Fitting a minibinder to a HEPN domain protein

The site on this HEPN domain-containing protein from Hyphomicrobiales mixes oily and aromatic side chains with histidines, spread over helices and loops. The chemical problem is to cover the nonpolar surface closely without leaving polar groups stranded. Every structure and outcome here is computed, so nothing said about binding has been measured.

Target sequence: MKPPIFSPPAAGSKPQQYMHLARMFREAALGLPAYRNNDVNWPTYALLLHATELVLKAFCDHAVANGMPNARAPNHDLKGWYAIALQHGLPADQHVAEGIDILAELHSSHYARYPDNRRASIPDISIIASDVVDRLISIVTARISE

Starting design: MDLEELVAEIIKRVKSSPEEDFEMKLWMKLYELIEEAAEEVELTAEDIKEISEEFIKEYEKEQ

Here is the predicted structure of the unmutated complex.
């Protein structure tokens, strides 16, 4: 008999549930094997982008629960979610803003037009994005924990 | 539900969707489905990694 693989959903408020999943996506991103031969490691970027979005949503949902106007951005619009978070009092951070710009660029359909020889420079971007995700997690954790 | 069943269901739903013309958006769809599953069960980083690795194997077979 196999032990259960999954536990019941994490307890807590919706912002806390978002933060928990964001941490899990971020940890999974760091645990995935890299693609070889200069291939872009798209799953890592997608995990980091999704983690970032969850952290921003957690902050924004927390802010709305504490009286801020309910504003939303389209799914996966990191710049939109960051702008709402800033309007709701998230401290501005240059590293977070730059990382959000990088992740948004990677997500756009314009990235599909990159020449194949540009793929070799992308692994450094995923490391930078991971550092930005950790920084954003730290900032938001402090704000929604009291 | 177990991991093999979750992976099979997610792969089925991704394959039944309109084909994406950019790989990043395909992966974003996968993780949207994982977020949806997380509403019903707690998913650890190891679970998410295993789902991702199985999907990579399926994706690479189709390339």
């Amino acid at each position: 008999m196999k032990p259960p693989i999954f536990s019941p959903p994490a307890a807590g408020s919706k912002p806390q549930q978002y933060m928990h999943l964001a941490r899990m996506f971020r940890e999974a991103a760091l645990g995935l094997p890299a693609y070889r031969n200069n291939d872009v490691n798209w799953p890592t970027y997608a995990l980091l982008l999704h983690a970032t979005e969850l952290v921003l949503k957690a902050f924004c949902d927390h802010a709305v629960a504490n009286g801020m106007p309910n504003a939303r951005a389209p799914n996966h619009d990191l710049k939109g979610w960051y702008a709402i978070a800033l309007q709701h009092g998230l401290p501005a951070d240059q590293h977070v803003a730059e990382g959000i710009d990088i992740l948004a660029e990677l997500h756009s359909s314009h990235y599909a037009r990159y020449p194949d020889n540009r793929r070799a420079s992308i692994p450094d971007i995923s490391i930078i994005a991971s550092d930005v995700v950790d920084r954003l997690i730290s900032i938001v954790t402090a704000r929604i924990s009291e | 539900m177990d991991l093999e069943e979750l992976v099979a269901e997610i792969i089925k739903r991704v394959k039944s969707s309109p084909e994406e013309d950019f790989e990043m958006k395909l992966w974003m769809k996968l993780y949207e489905l994982i977020e949806e599953a997380a509403e019903e069960v707690e998913l650890t980083a190891e679970d998410i990694k295993e789902i991702s690795e199985e999907f990579i194997k399926e994706y690479e077979k189709e390339q």

The binder has 63 residues and three helices, and all mutations are made in it. Each variant is built from and compared with the baseline, the best design so far.

Problem: What do M24Y in helix 2 and K49S in helix 3 do to the starting design?

Solution: The variant is a far poorer predicted binder. Binder M24 had nestled among target W42, Y45, A46, L49 and H107, while binder K49 lay against target G31 and L32. The variant cannot be placed reliably. A rigid tyrosine may not fit where methionine bends, or serine may be too short.

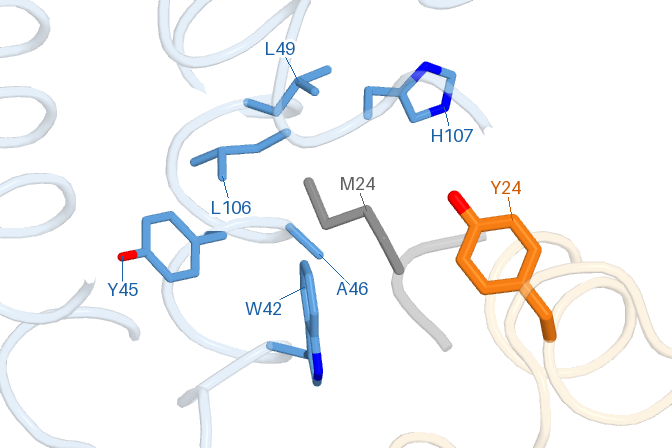
M24Y laid onto the earlier pose near target W42, Y45 and H107, with the old side chain gray, the new one orange and target residues blue. Only one of the repeated predictions is pictured each time, with dashes for its possible hydrogen bonds; the text goes by what most predictions agree on, which may be fewer bonds.

Problem: How do E42R, in the loop before helix 3, and E60Q fare?

Solution: The prediction is about level, and the baseline stays. Despite the reversed charge, arginine keeps the hydrogen bond to target H20 and the backbone pairing with S7, though not with P8. This suggests that charge matters little here. Binder residue 60 only grazes target Y35 in either form.

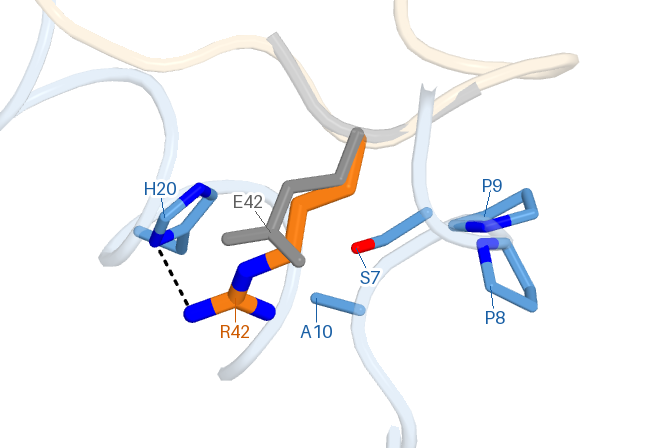
E42R beside target S7, P8, P9, A10 and H20.

Problem: What follows from L3I in helix 1 with M28W in helix 2?

Solution: This pair comes out behind in the prediction and is dropped. Binder residue 3 shifts from target F6 to I5. Tryptophan keeps methionine's contacts with target L49, H50 and H107 but loses A46 and H76, and binder F22 leaves target W42 and L106. The broad ring may disturb the seating of its neighbors.

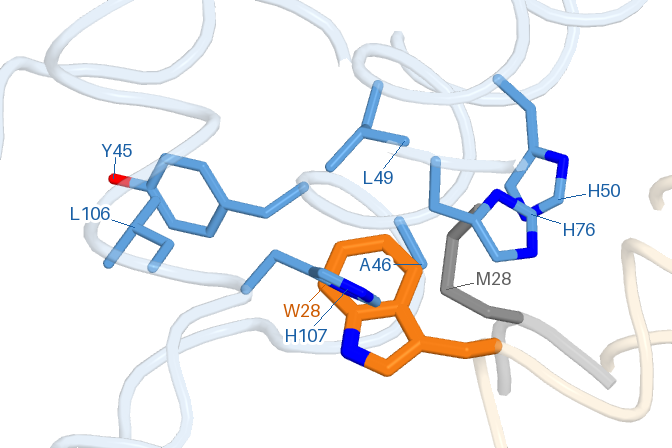
M28W among target A46, L49, H50, H76 and H107.

Problem: What happens with K25S and E32A, both in helix 2?

Solution: Predicted binding hardly moves, so neither is kept. Binder K25 only brushed target H107, and serine makes no consistent contact. Alanine gives up the hydrogen bond from binder E32 to target H76. That bond appears dispensable, perhaps because water competes well for such polar groups.

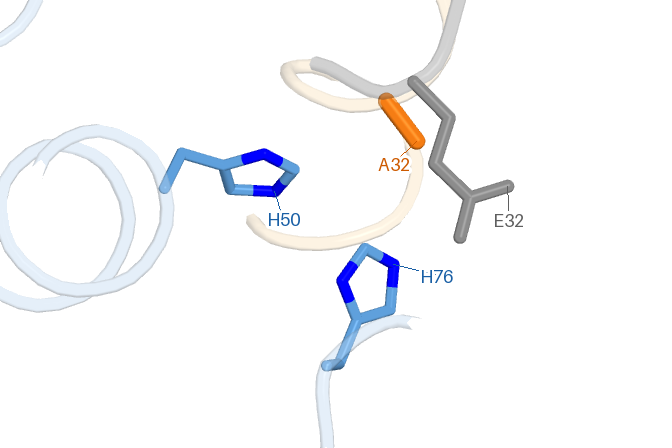
E32A near target H50 and H76.

Problem: How does helix 3 respond to I48K and E53T?

Solution: The variant falls far behind in the prediction and is discarded. Binder I48 had covered target M24, F25 and A28, and binder E53 had touched target P33. No trustworthy complex emerges. Burying a lysine charge on that nonpolar patch is the likelier cost, although the mutations are not separated.

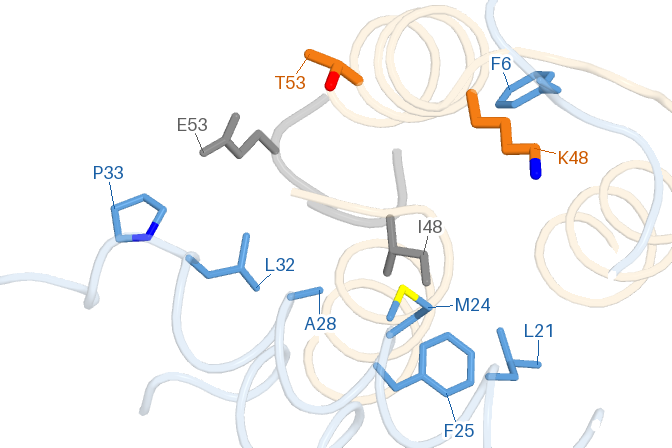
I48K and E53T laid onto the earlier pose near target M24, F25, A28 and P33.

Problem: What comes of pairing L3W with K25Q?

Solution: The result is a comparable predicted binder, leaving the baseline in place. Tryptophan keeps target F6 and reaches K2 and P4, while glutamine hydrogen-bonds to target H107, including its backbone. Binder L43 loses target F6, however. Added contacts need not add up to a gain.

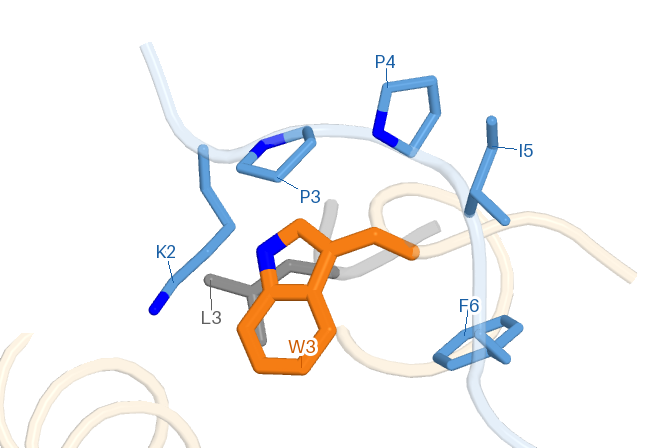
L3W beside target K2, P4 and F6.

Problem: What is the effect of M24A and E35P in helix 2?

Solution: They make a much poorer predicted binder and are set aside. Alanine loses the whole cluster around target W42, Y45 and L49 that methionine touched. At binder position 35, proline leaves target L21 for F25 and H50. Both an emptied pocket and a helix strained by proline, which lacks a backbone NH, are plausible causes.

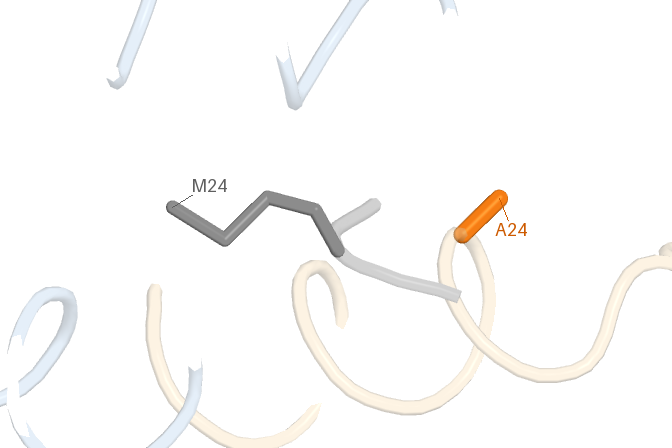
M24A with the old binder laid onto the new pose, where no target residue is close enough to draw.

Problem: Where do D2N, near the N terminus, and K49H lead?

Solution: The variant comes out far behind in the prediction, and the baseline holds. The complex becomes too uncertain to read. Binder D2 had only skimmed target F6, so suspicion falls on position 49, where histidine may not reproduce the fit of lysine's flexible chain along target G31 and L32.

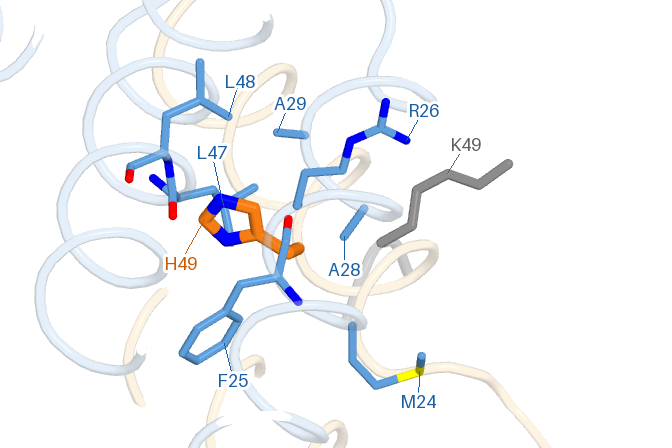
K49H laid onto the earlier pose near target M24, F25, A28 and L47.

Problem: What do A38I in helix 2 and D47L in helix 3 change?

Solution: The design becomes a poorer predicted binder, so both are dropped. Binder A38 had touched target L21, and binder D47 target F6. Neither replacement holds a contact, and binder I34 loses target F25. Greater hydrophobicity seems of little use if the larger groups shift the fit.

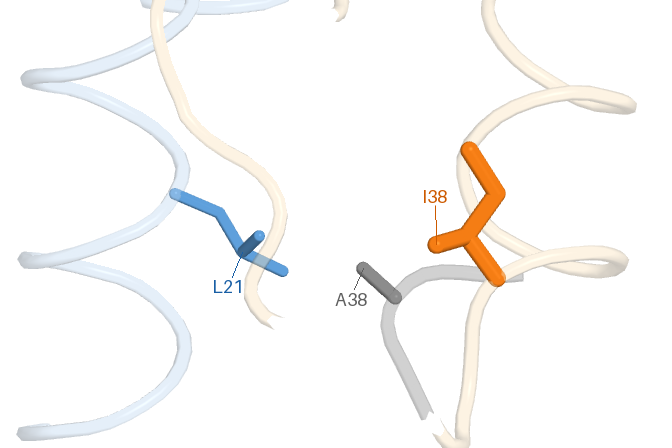
A38I near target L21.

Problem: How does Y31W in helix 2 work alongside K49A?

Solution: The prediction puts this variant far behind, and it is abandoned. Binder Y31 had sat among target F25, P43, A46, L47 and H50. With no dependable placement, the cause stays open: tryptophan may overfill that space, or alanine may uncover target G31 and L32.

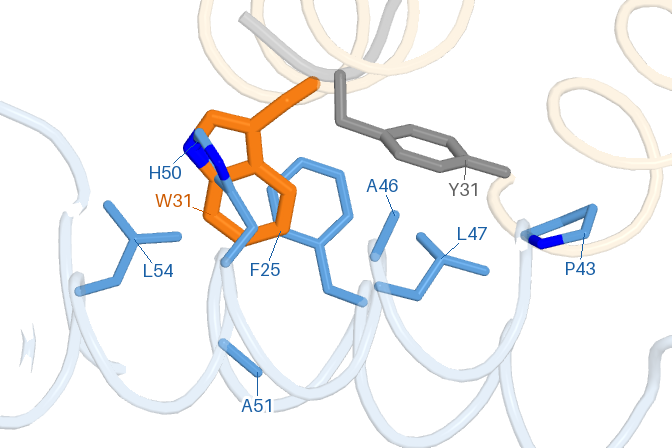
Y31W laid onto the earlier pose among target F25, P43, A46, L47 and H50.

Problem: What results from E35F and E40M in helix 2?

Solution: This is a poorer predicted binder, and it is not kept. Phenylalanine retains target L21 and adds Y18 and L54, while methionine stays as marginal to target P9 as glutamate was. Binder E42 loses its backbone bond to target P8. These contacts do not clearly explain the decline.

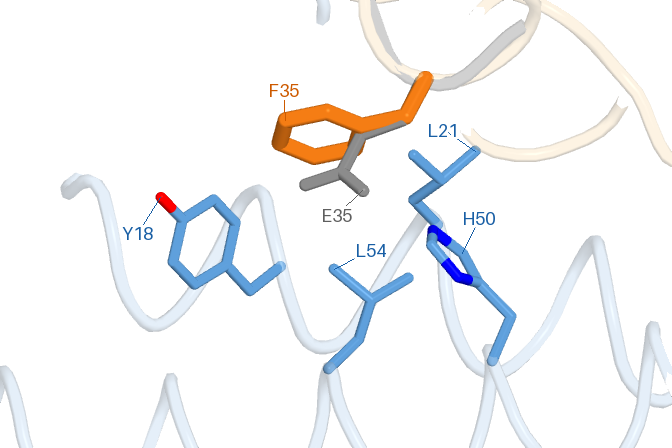
E35F among target Y18, L21, H50 and L54.

Problem: What about W27Y in helix 2 with V41Y in the following loop?

Solution: The variant is a better predicted binder and becomes the baseline. Binder residue 27 still meets target W42 and P43, and residue 41 still meets target F6. Binder E42 trades its backbone bond with target P8 for a hydrogen bond to the backbone of A10. A slimmer ring at 27 or an aromatic partner for F6 could improve the fit, but neither is tested alone.

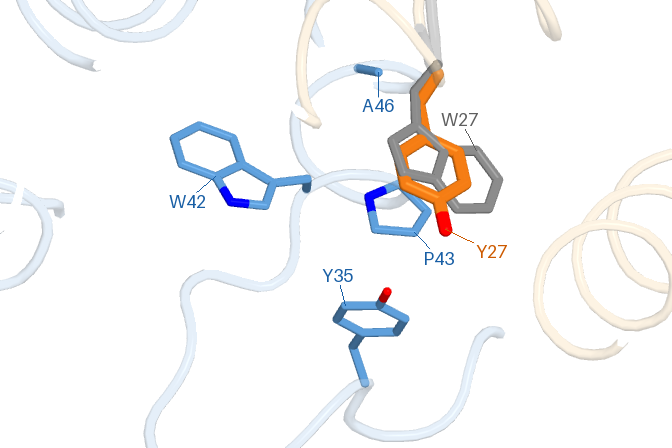
W27Y beside target Y35, W42, P43 and A46.

Problem: How do E32D and E42G fare on this baseline?

Solution: They draw level in the prediction and are not adopted. Aspartate hydrogen-bonds to target H50 as well as H76. Glycine keeps the backbone pairing with target S7 but loses the bonds to A10 and H20. A gain and a loss may cancel, or both may be small.

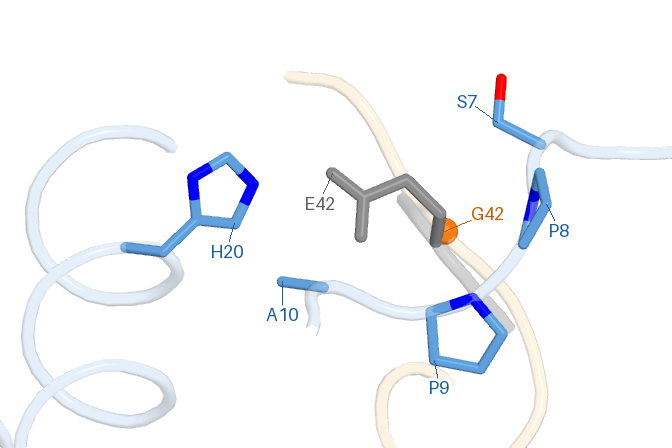
E42G beside target S7, A10 and H20.

Problem: What happens when E32D is paired with D2T?

Solution: This variant comes out ahead in the prediction, so the baseline now carries both, along with W27Y and V41Y. The shorter acid again bridges target H50 and H76, which offer hydrogen-bonding ring nitrogens. Threonine exchanges contact with target P3 for glancing contacts with P4, I5 and F6. The bridge is an appealing explanation, but D2T may contribute.

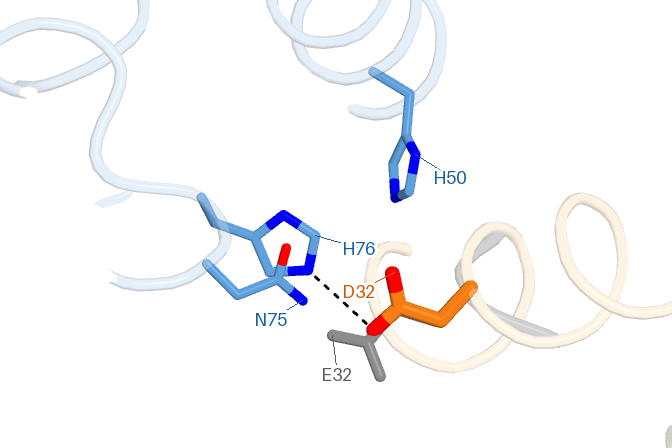
E32D near target H50, N75 and H76.

Problem: What does removing hydroxyls through Y27F and Y31F do?

Solution: It yields a poorer predicted binder, and the tyrosines stay. Both rings keep their partners, and binder F27 adds target Y35, but binder E42 loses its bonds to target A10 and H20. The hydroxyls had no evident hydrogen bonds to the target, so their role is unclear.

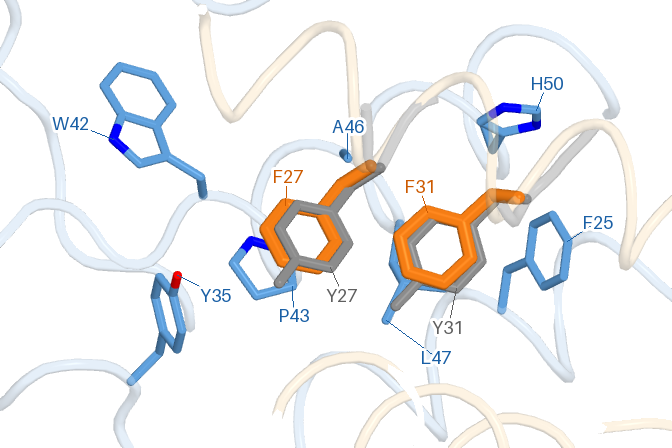
Y27F and Y31F near target Y35, W42, P43, A46, L47 and H50.

Problem: How does helix 2 take E23P and E35D?

Solution: The variant lands far behind in the prediction and is discarded. Proline still touches target W42 but removes binder E23's salt bridge to target R36, along with its proximity to the like-charged D39. Aspartate at binder position 35 leaves target L21 for H50. Either the lost bridge or the shortened acid could be responsible.

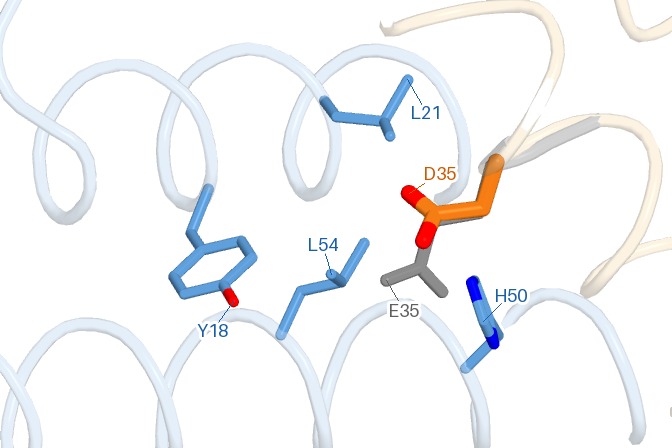
E35D near target Y18, L21, H50 and L54.

Problem: What is the outcome of E23T with the loop mutation L43I?

Solution: A poorer predicted binder results, and the baseline is unchanged. Threonine loses the salt bridge to target R36 and only skims W42 and R113, while isoleucine retains target F6. Binder F22 and K25 lose target A112 and H107, respectively. As with proline, losing the acid at 23 is a plausible cost.

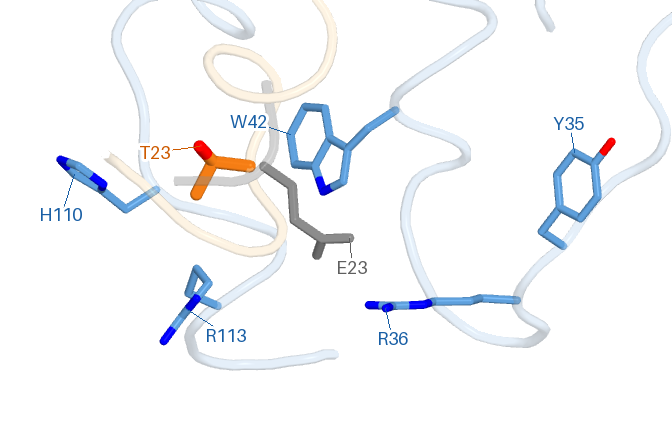
E23T near target R36, W42 and R113.

Problem: What do K25Q and E35D do together?

Solution: They come out far behind in the prediction and are dropped. Glutamine bonds to the backbone of target H107. Aspartate keeps target L21 and bonds to H50, but binder M28 and Y31 both lose that histidine. Since K25Q appeared earlier in a level variant, E35D is the stronger suspect, perhaps disturbing the packing around H50.

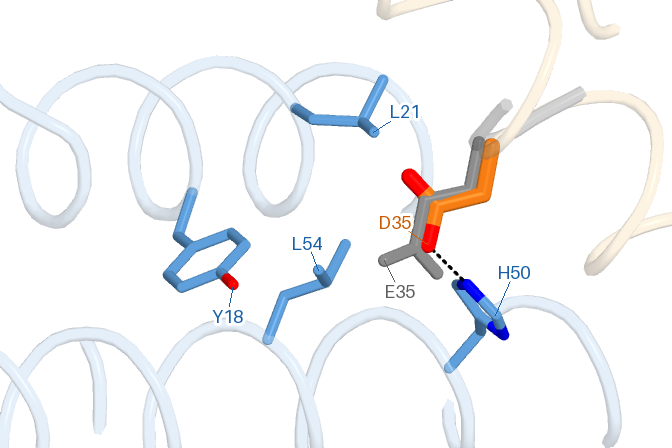
E35D beside target L21 and H50, with Y18 and L54 nearby.

The best design carries D2T, W27Y, E32D and V41Y. It is a far better predicted binder than the start, with a confidently modelled interface.

Final design: MTLEELVAEIIKRVKSSPEEDFEMKLYMKLYDLIEEAAEEYELTAEDIKEISEEFIKEYEKEQ

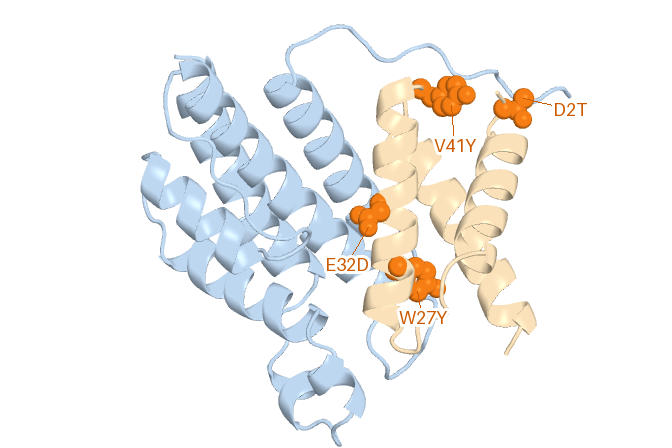
The final complex, with the target pale blue, the binder pale orange and side chains that differ from the start as orange spheres.

What this target wants has to be inferred from paired mutations. The predictions favor a nonpolar core on helix 2: flexible methionines at binder positions 24 and 28 against target A46 and L49, and tyrosines at 27 and 31 around target P43. On helix 3, they favor hydrophobic I48 over target M24, F25 and A28, with long-chained K49 beside target G31 and L32. Target F6 is met by binder L3, L6, L43 and the aromatic Y41, while binder residue 42 pairs with target S7 through its backbone.

Among polar groups, the predictions favor glutamate at binder position 23 facing target R36, aspartate at 32 between target H50 and H76, and glutamate at 35 beside target L21, where every replacement belonged to a poorer variant. Binder position 42 appears tolerant. The predictions argue against bulkier side chains at binder positions 24, 28, 31 and 38, alanine at 24, charge at 48, shorter residues at 49, and proline in helix 2.